Client: The target is ferric uptake regulation protein, from bacteria: MNKDNIIKVLEKSGLHASHHRLKILEFLNDNRVHPSADDIYKNLLTEIPTLSKTTVYNTLKVFLDKKIVSMVTTEDDEIRYDYSEEPHLHFRCKKCGVLYDIFHECDTLKQQEIEGHLITEHYLYFRGICSICRKTKEKE
The starting nanobody is: QVQLVESGGGLVQAGGSLRLSCAASGFVVLLFDMYWYRQAPGKEREWVAAIYPRTDRTEYADSVKGRFTISRDNAKNTVYLQMNSLKPEDTAVYYCYVYNRGHYWGQGTQVTVSA

Modelled complex:
């Protein structure tokens, strides 16, 4: 993944590729662990000393509105963000703790209406034992 | 592009110590679950230790608990494995591992513990 592709994503969304927009989106692309706004701010402050938390939040709000990023629901209360290239599910291994991205379609996620409710957003989260951990402990 | 480079392996006598390093690039180590695995000749790769994001909570395989310590240096974007009271059974190639929208392994570093 390179800077030119990130610039193209911003431009296709009608956004000027300012320095902070590029860096925030690049950070999300390089760190696929669903960072919070605070994670982004703290780690980019050394590169952009004038960066404010307000700038990060406002930038993320614009990215959400343009569907460049999505919100991720986990066990934490804090809002987390993911770079939205393809629909995917999340799986947490209970043994090793790794949070995987799963690229699998779920029929429930295709429904626009459930019991008369209009579905506008989906958050789906799995827990279990990952393939690596299953192979390591097959003796049991 | 995610890269993991292990170093610090070598030959050591039983009871000795080694410190392994895993220099990471292309992501911020502080934000990730980071792992050490090892593989002895003729055996399957086994988990050794984990360090978790932000809280620095750690976990260890029973075979190494109390002897090995995983840690990290956020300024150097590097994970360490301090191995004390080494035994011949610890002889293996040690691998650093991260999941970042894909599985990434280093090339490994050999640890040999002689009697």
């Amino acid at each position: 993944m390179n800077k030119d592709n990130i610039i193209k994503v911003l431009e296709k969304s009608g956004l000027h590729a300012s320095h902070h927009r590029l860096k925030i989106l690049e950070f999300l692309n390089d760190n696929r662990v669903h960072p919070s706004a605070d994670d982004i701010y703290k780690n980019l402050l050394t590169e952009i000393p004038t960066l404010s938390k307000t700038t990060v939040y406002n930038t993320l709000k614009v990215f959400l509105d343009k569907k460049i990023v999505s919100m991720v629901t986990t066990e934490d209360d804090e809002i987390r963000y993911d770079y939205s290239e393809e629909p995917h599910l999340h799986f947490r291994c209970k043994k090793c703790g790794v949070l995987y991205d799963i690229f699998h379609e779920c029929d429930t996620l295709k429904q626009q209406e459930i019991e008369g409710h209009l579905i506008t957003e989906h958050y789906l989260y799995f827990r279990g034992i990952c393939s690596i951990c299953r192979k390591t402990k097959e003796k049991e | 592009q995610v890269q993991l480079v292990e170093s610090g392996g070598g030959l050591v006598q039983a009871g000795g110590s080694l410190r392994l390093s895993c220099a990471a690039s292309g992501f911020v180590v502080l934000l990730f679950d980071m792992y050490w695995y090892r593989q002895a000749p003729g055996k399957e790769r086994e988990w050794v230790a984990a360090i978790y994001p932000r809280t620095d909570r750690t976990e260890y395989a029973d075979s190494v608990k109390g002897r090995f310590t995983i840690s990290r240096d956020n300024a150097k974007n590097t994970v360490y494995l301090q191995m004390n009271s080494l035994k011949p059974e610890d002889t293996a190639v040690y691998y650093c591992y991260v999941y970042n929208r894909g599985h990434y392994w280093g090339q490994g570093t050999q640890v040999t513990v002689s009697a």
How does it sit?

Consultant: Numbering sequentially along each chain, CDR1 lies against target F27, N31 and V33 and reaches C96. CDR3 meets the target strand from V98 to D101, while CDR2's R54 pairs with target D39. All structures and binding effects here are computed, not measured, and may be mistaken. Each mutant is compared with the template, the best design so far.

Client: Which way does binding move with V to T at position 28 and Y to I at 52?

Consultant: Downward, in the prediction. V28 packs and hydrogen-bonds with target N31, while Y52 only grazes the target. The mutant has no reliable pose, so the cause is unclear.

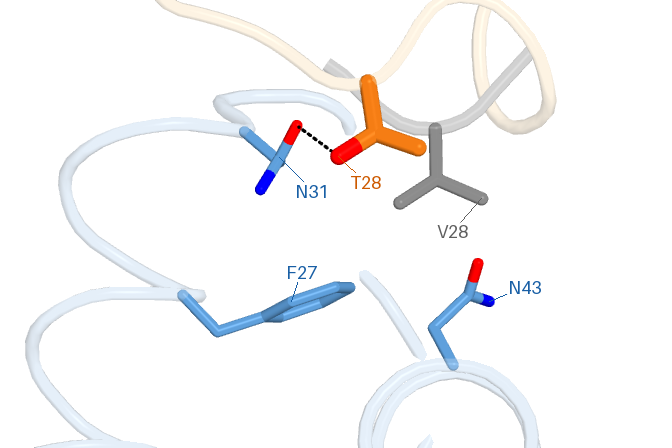
V to T at 28 near target F27, N31 and N43, with old side chains gray, new ones orange and target residues blue. Throughout, dashed lines are the polar contacts of just the one model drawn; some don't hold up in repeat predictions, and the text doesn't count them.

Client: What does Y to L at 97 do to affinity?

Consultant: It is predicted to leave it about the same. The smaller leucine hardly reaches target I132, but binder H103 now packs there, perhaps compensating. The template stands.

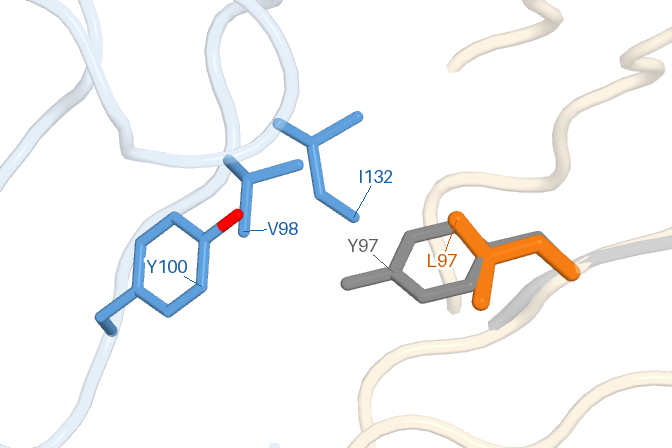
Y to L at 97 near target Y100 and I132.

Client: Is binding preserved, improved or reduced following F to L at 32?

Consultant: Predicted binding is greatly reduced, with no dependable pose. F32 rests against target N31 and V33, which probably need its broad, flat ring.

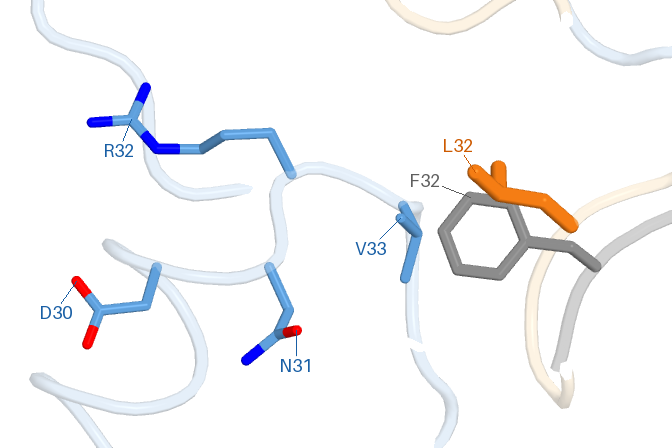
F to L at 32 near target N31 and V33.

Client: Where does binding go with F to Y at 27, L to F at 31 and N to W at 100?

Consultant: Far downward, as modelled. Binder F27 is peripheral, but L31 packs against target F27 and D39, and N100 hydrogen-bonds to the backbone of target D30 and R32. Larger rings may crowd these sites, though no clear pose emerges.

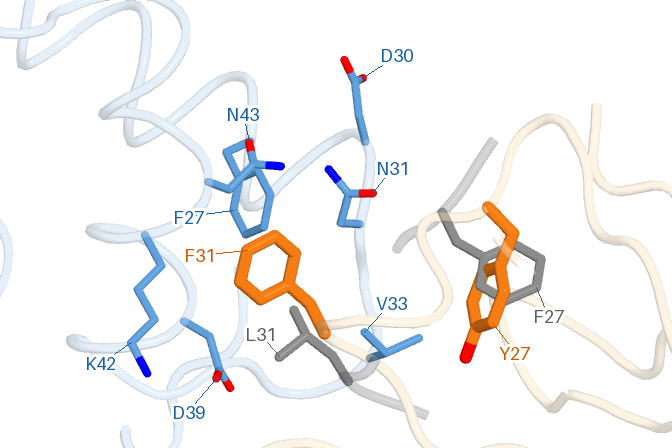
L to F at 31 and F to Y at 27 near target F27, N31 and D39.

Client: What happens to affinity with F to Y at 32, Y to K at 52 and N to G at 100?

Consultant: Predicted affinity falls sharply, and the pose is uncertain. Glycine has no side chain to replace N100's hydrogen bonds, but the other changes could also contribute.

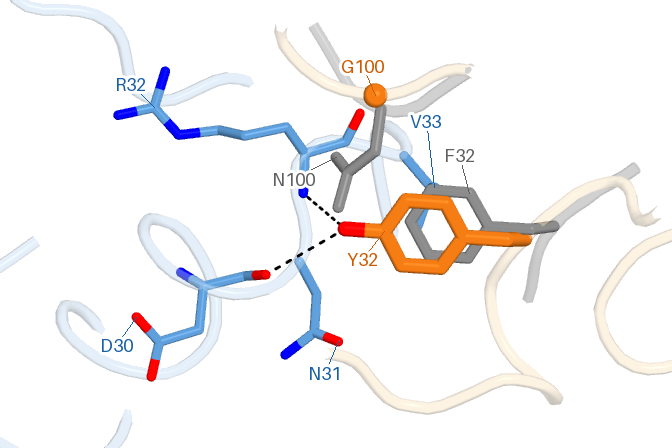
F to Y at 32 and N to G at 100 near target D30 through V33.

Client: How does binding fare following V to M at 28 and N to I at 100?

Consultant: It is computed to be much weaker, without a settled pose. Isoleucine lacks asparagine's hydrogen-bonding amide, and methionine may fit poorly against target N31.

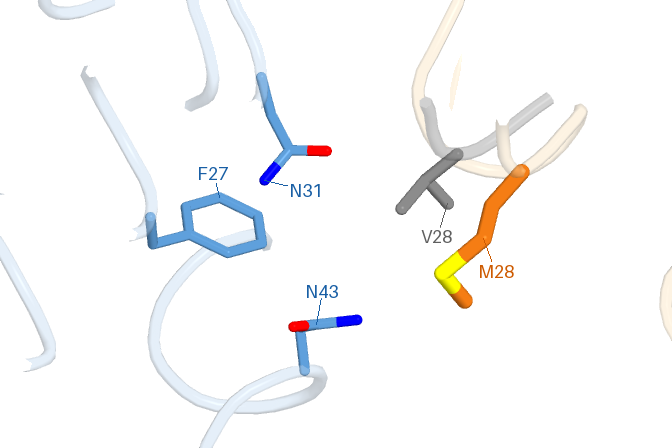
V to M at 28 near target F27, N31 and N43.

Client: Which way with G to H at 26 and H to S at 103?

Consultant: Predicted binding stays roughly flat. Position 26 skims target D30 either way. Serine gives up packing on target Y100, and binder Y99 loses target V98, apparently at little cost. The template is unchanged.

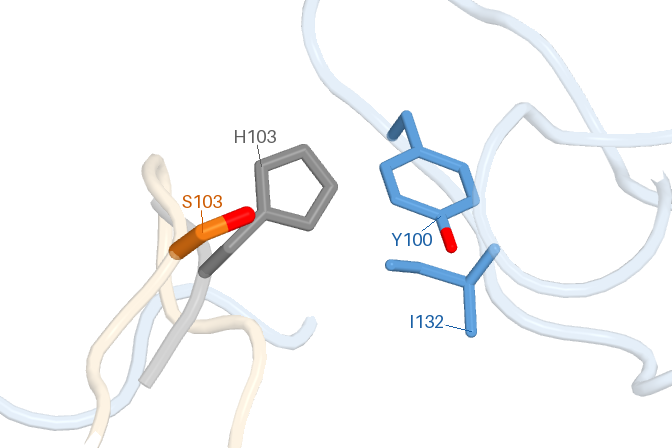
H to S at 103 near target Y100 and I132.

Client: What do L to I at 31 and D to H at 33 do to affinity?

Consultant: They raise predicted affinity. Isoleucine keeps target F27 and trades D39 for N31 and V33. Where aspartate barely reached, histidine packs along target C96, G97 and V98 and hydrogen-bonds to C96's backbone, although binder Y35 loosens from V98. Either change may help, and both enter the template.

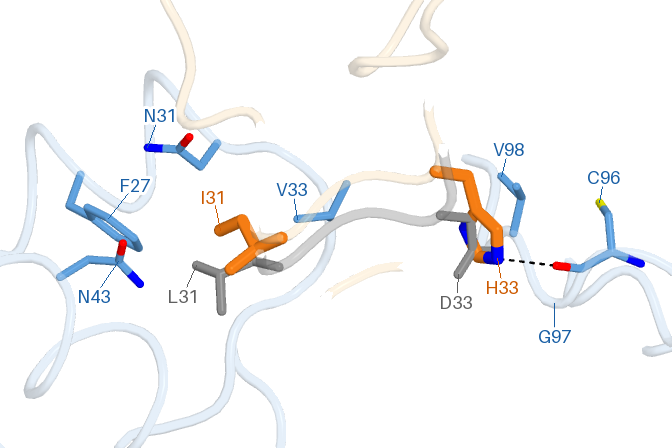
L to I at 31 and D to H at 33 near target F27, V33, C96 and V98.

Client: Does binding hold following E to G at 59 and R to L at 101?

Consultant: It drops steeply in the prediction, leaving no trustworthy pose. E59 has no steady contact, whereas R101 forms salt bridges with target E85 and D101. Losing that positive charge is the likelier cause.

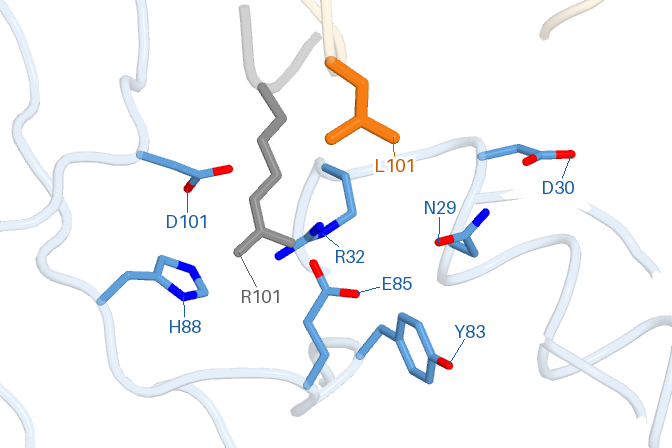
R to L at 101 near target E85, H88 and D101.

Client: Which direction with Y to F at 35?

Consultant: Upward, as computed. The tyrosine now only brushes target C96 and V98, but phenylalanine packs against both. Dropping the hydroxyl plausibly lets the ring settle on this nonpolar patch. Binder H33 also gains a hydrogen bond to target G97's backbone. This becomes the template.

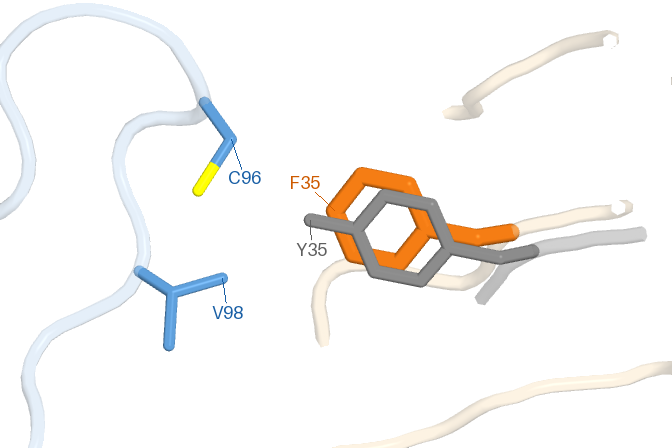
Y to F at 35 near target C96 and V98.

Client: How does affinity respond to F to Y at 32 and H to P at 33?

Consultant: The modelled loss is large. Tyrosine keeps its packing and adds a hydrogen bond to target R32's backbone. Proline, however, cannot donate hydrogen bonds and retains only target V98, which may explain the fall. Binder R101 also loses target E85.

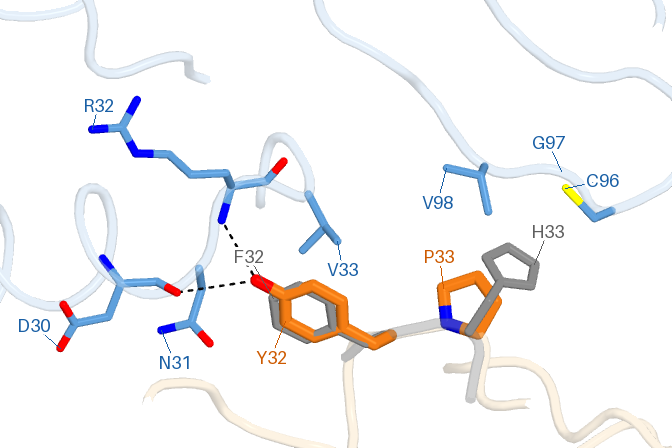
F to Y at 32 and H to P at 33 near target R32, V33, C96 and V98.

Client: Is binding preserved, improved or reduced following L to S at 30, Y to N at 52 and Y to R at 97?

Consultant: Improved, by prediction. Serine hydrogen-bonds to target N43, where leucine had no steady partner. Arginine's long chain keeps the packing on target I132 and adds a hydrogen bond to target Y100. N52 sits clear of the target. The credit cannot be divided, and all three join the template.

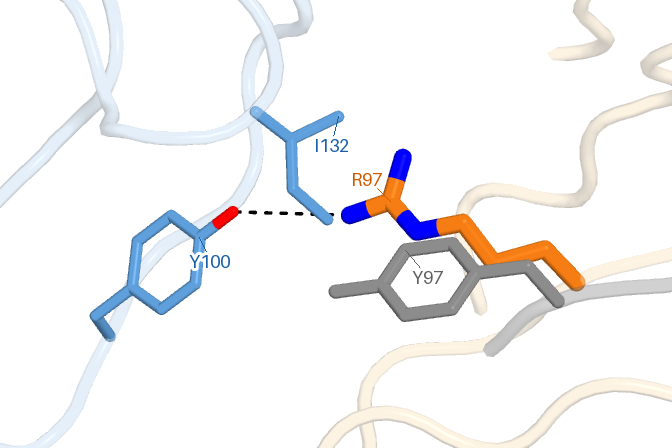
Y to R at 97 near target Y100 and I132.

Client: Where does binding move with F to Y at 32, R to M at 54 and Y to L at 99?

Consultant: Far down, in the model, with no credible pose. Methionine cannot keep R54's salt bridge to target D39, and leucine lacks the ring Y99 lays on target V98 and Y100. Either loss could matter, as could the change at 32.

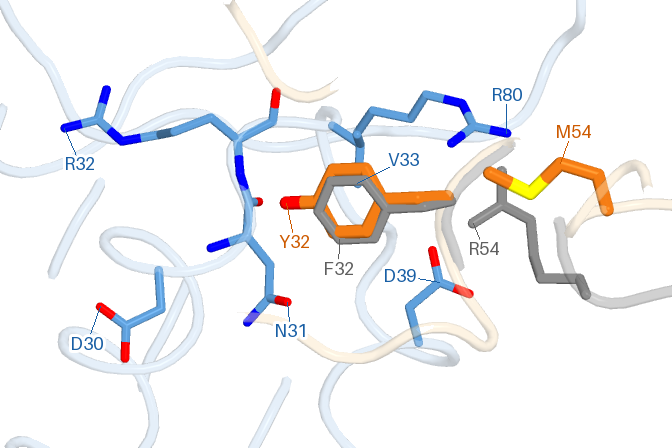
R to M at 54 and F to Y at 32, laid onto the template's pose near target V33, D39 and R80.

Client: What does I to D at 31 do?

Consultant: It cuts predicted affinity severely, and no firm pose remains. I31 nestles among target F27, N31, V33, P35 and D39. Aspartate would probably bury a negative charge in this largely nonpolar site, beside another acid.

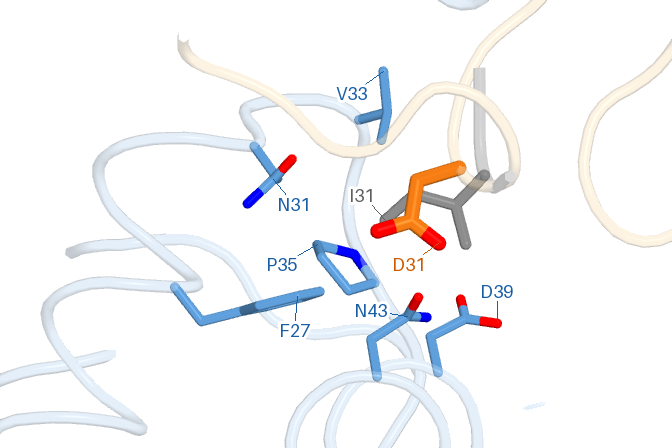
I to D at 31, laid onto the template's pose near target F27, V33, P35 and D39.

Client: How is binding following I to L at 31, F to Y at 32 and R to Y at 54?

Consultant: Much reduced, as predicted. Leucine loses target P35, and Y32 trades packing on target N31 for a hydrogen bond to R32's backbone. Y54 hydrogen-bonds to target R80 but gives up the D39 salt bridge. Binder V28 and S30 also leave target N43. The new bonds apparently fail to compensate.

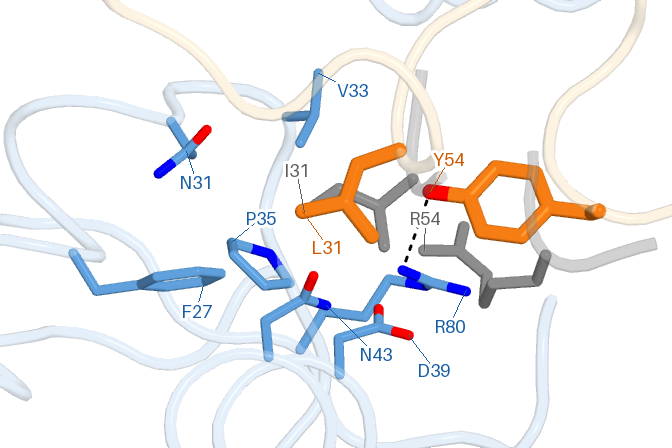
I to L at 31 and R to Y at 54 near target P35, D39 and R80.

Client: Which way with Y to I at 99 and N to S at 100?

Consultant: Steeply downward, in the computation. Isoleucine keeps target Y100 but loses V98 and the hydrogen bond to D101's backbone. Serine seems too short for asparagine's bonds to target D30 and R32.

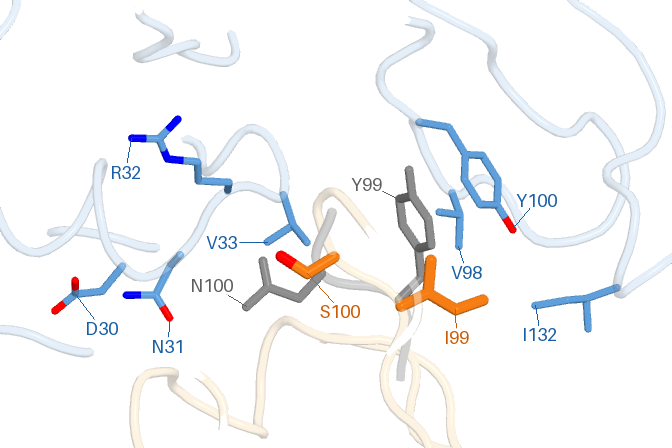
Y to I at 99 and N to S at 100 near target D30, R32, V98 and Y100.

Client: What do R to T at 97, Y to N at 99 and R to W at 101 do to affinity?

Consultant: They greatly lower predicted affinity, and the pose is unresolved. Shorter residues may miss target V98, Y100 and I132, while tryptophan cannot replace R101's salt bridges to target D82, E85 and D101.

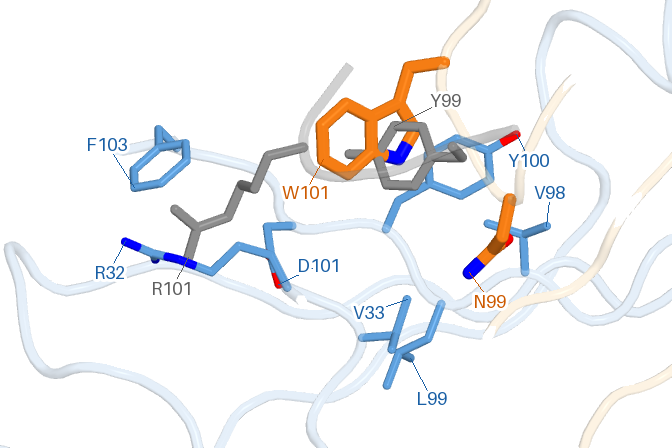
R to W at 101 and Y to N at 99, laid onto the template's pose near target V98, Y100 and D101.

Client: Which design is best overall?

Consultant: The template carrying S30, I31, H33, F35, N52 and R97: QVQLVESGGGLVQAGGSLRLSCAASGFVVSIFHMFWYRQAPGKEREWVAAINPRTDRTEYADSVKGRFTISRDNAKNTVYLQMNSLKPEDTAVYYCRVYNRGHYWGQGTQVTVSA
Its predicted binding is far better than the start's, with moderate confidence in the interface.

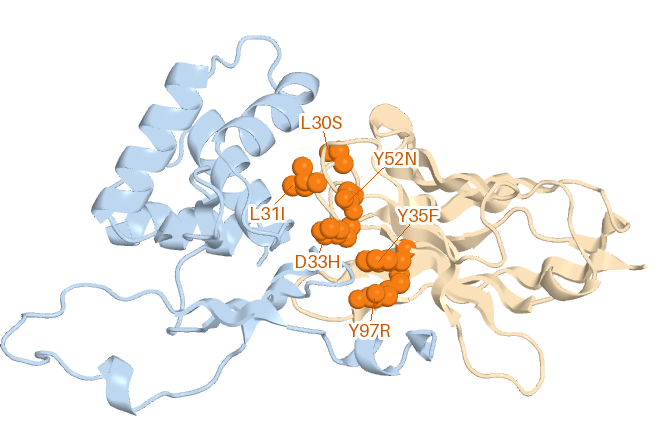
The final complex, with the target pale blue, the binder pale orange and changed side chains as orange spheres.

Client: What does this target want from a binder?

Consultant: The predictions favor a hydrophobic residue at binder 31 and phenylalanine at 32 against the target's N31 and V33 patch. Along target C96 to V98, they favor hydrogen-bonding histidine at 33 and phenylalanine at 35. They also favor arginines at 54 and 101 facing target acids, Y99 and N100 bonding to target backbone, and S30 and R97 reaching target N43 and Y100, though these come only from combined changes. Positions 26 and 103 look tolerant. The clearest things to avoid are an acid at 31 and leucine in place of the ring at 32.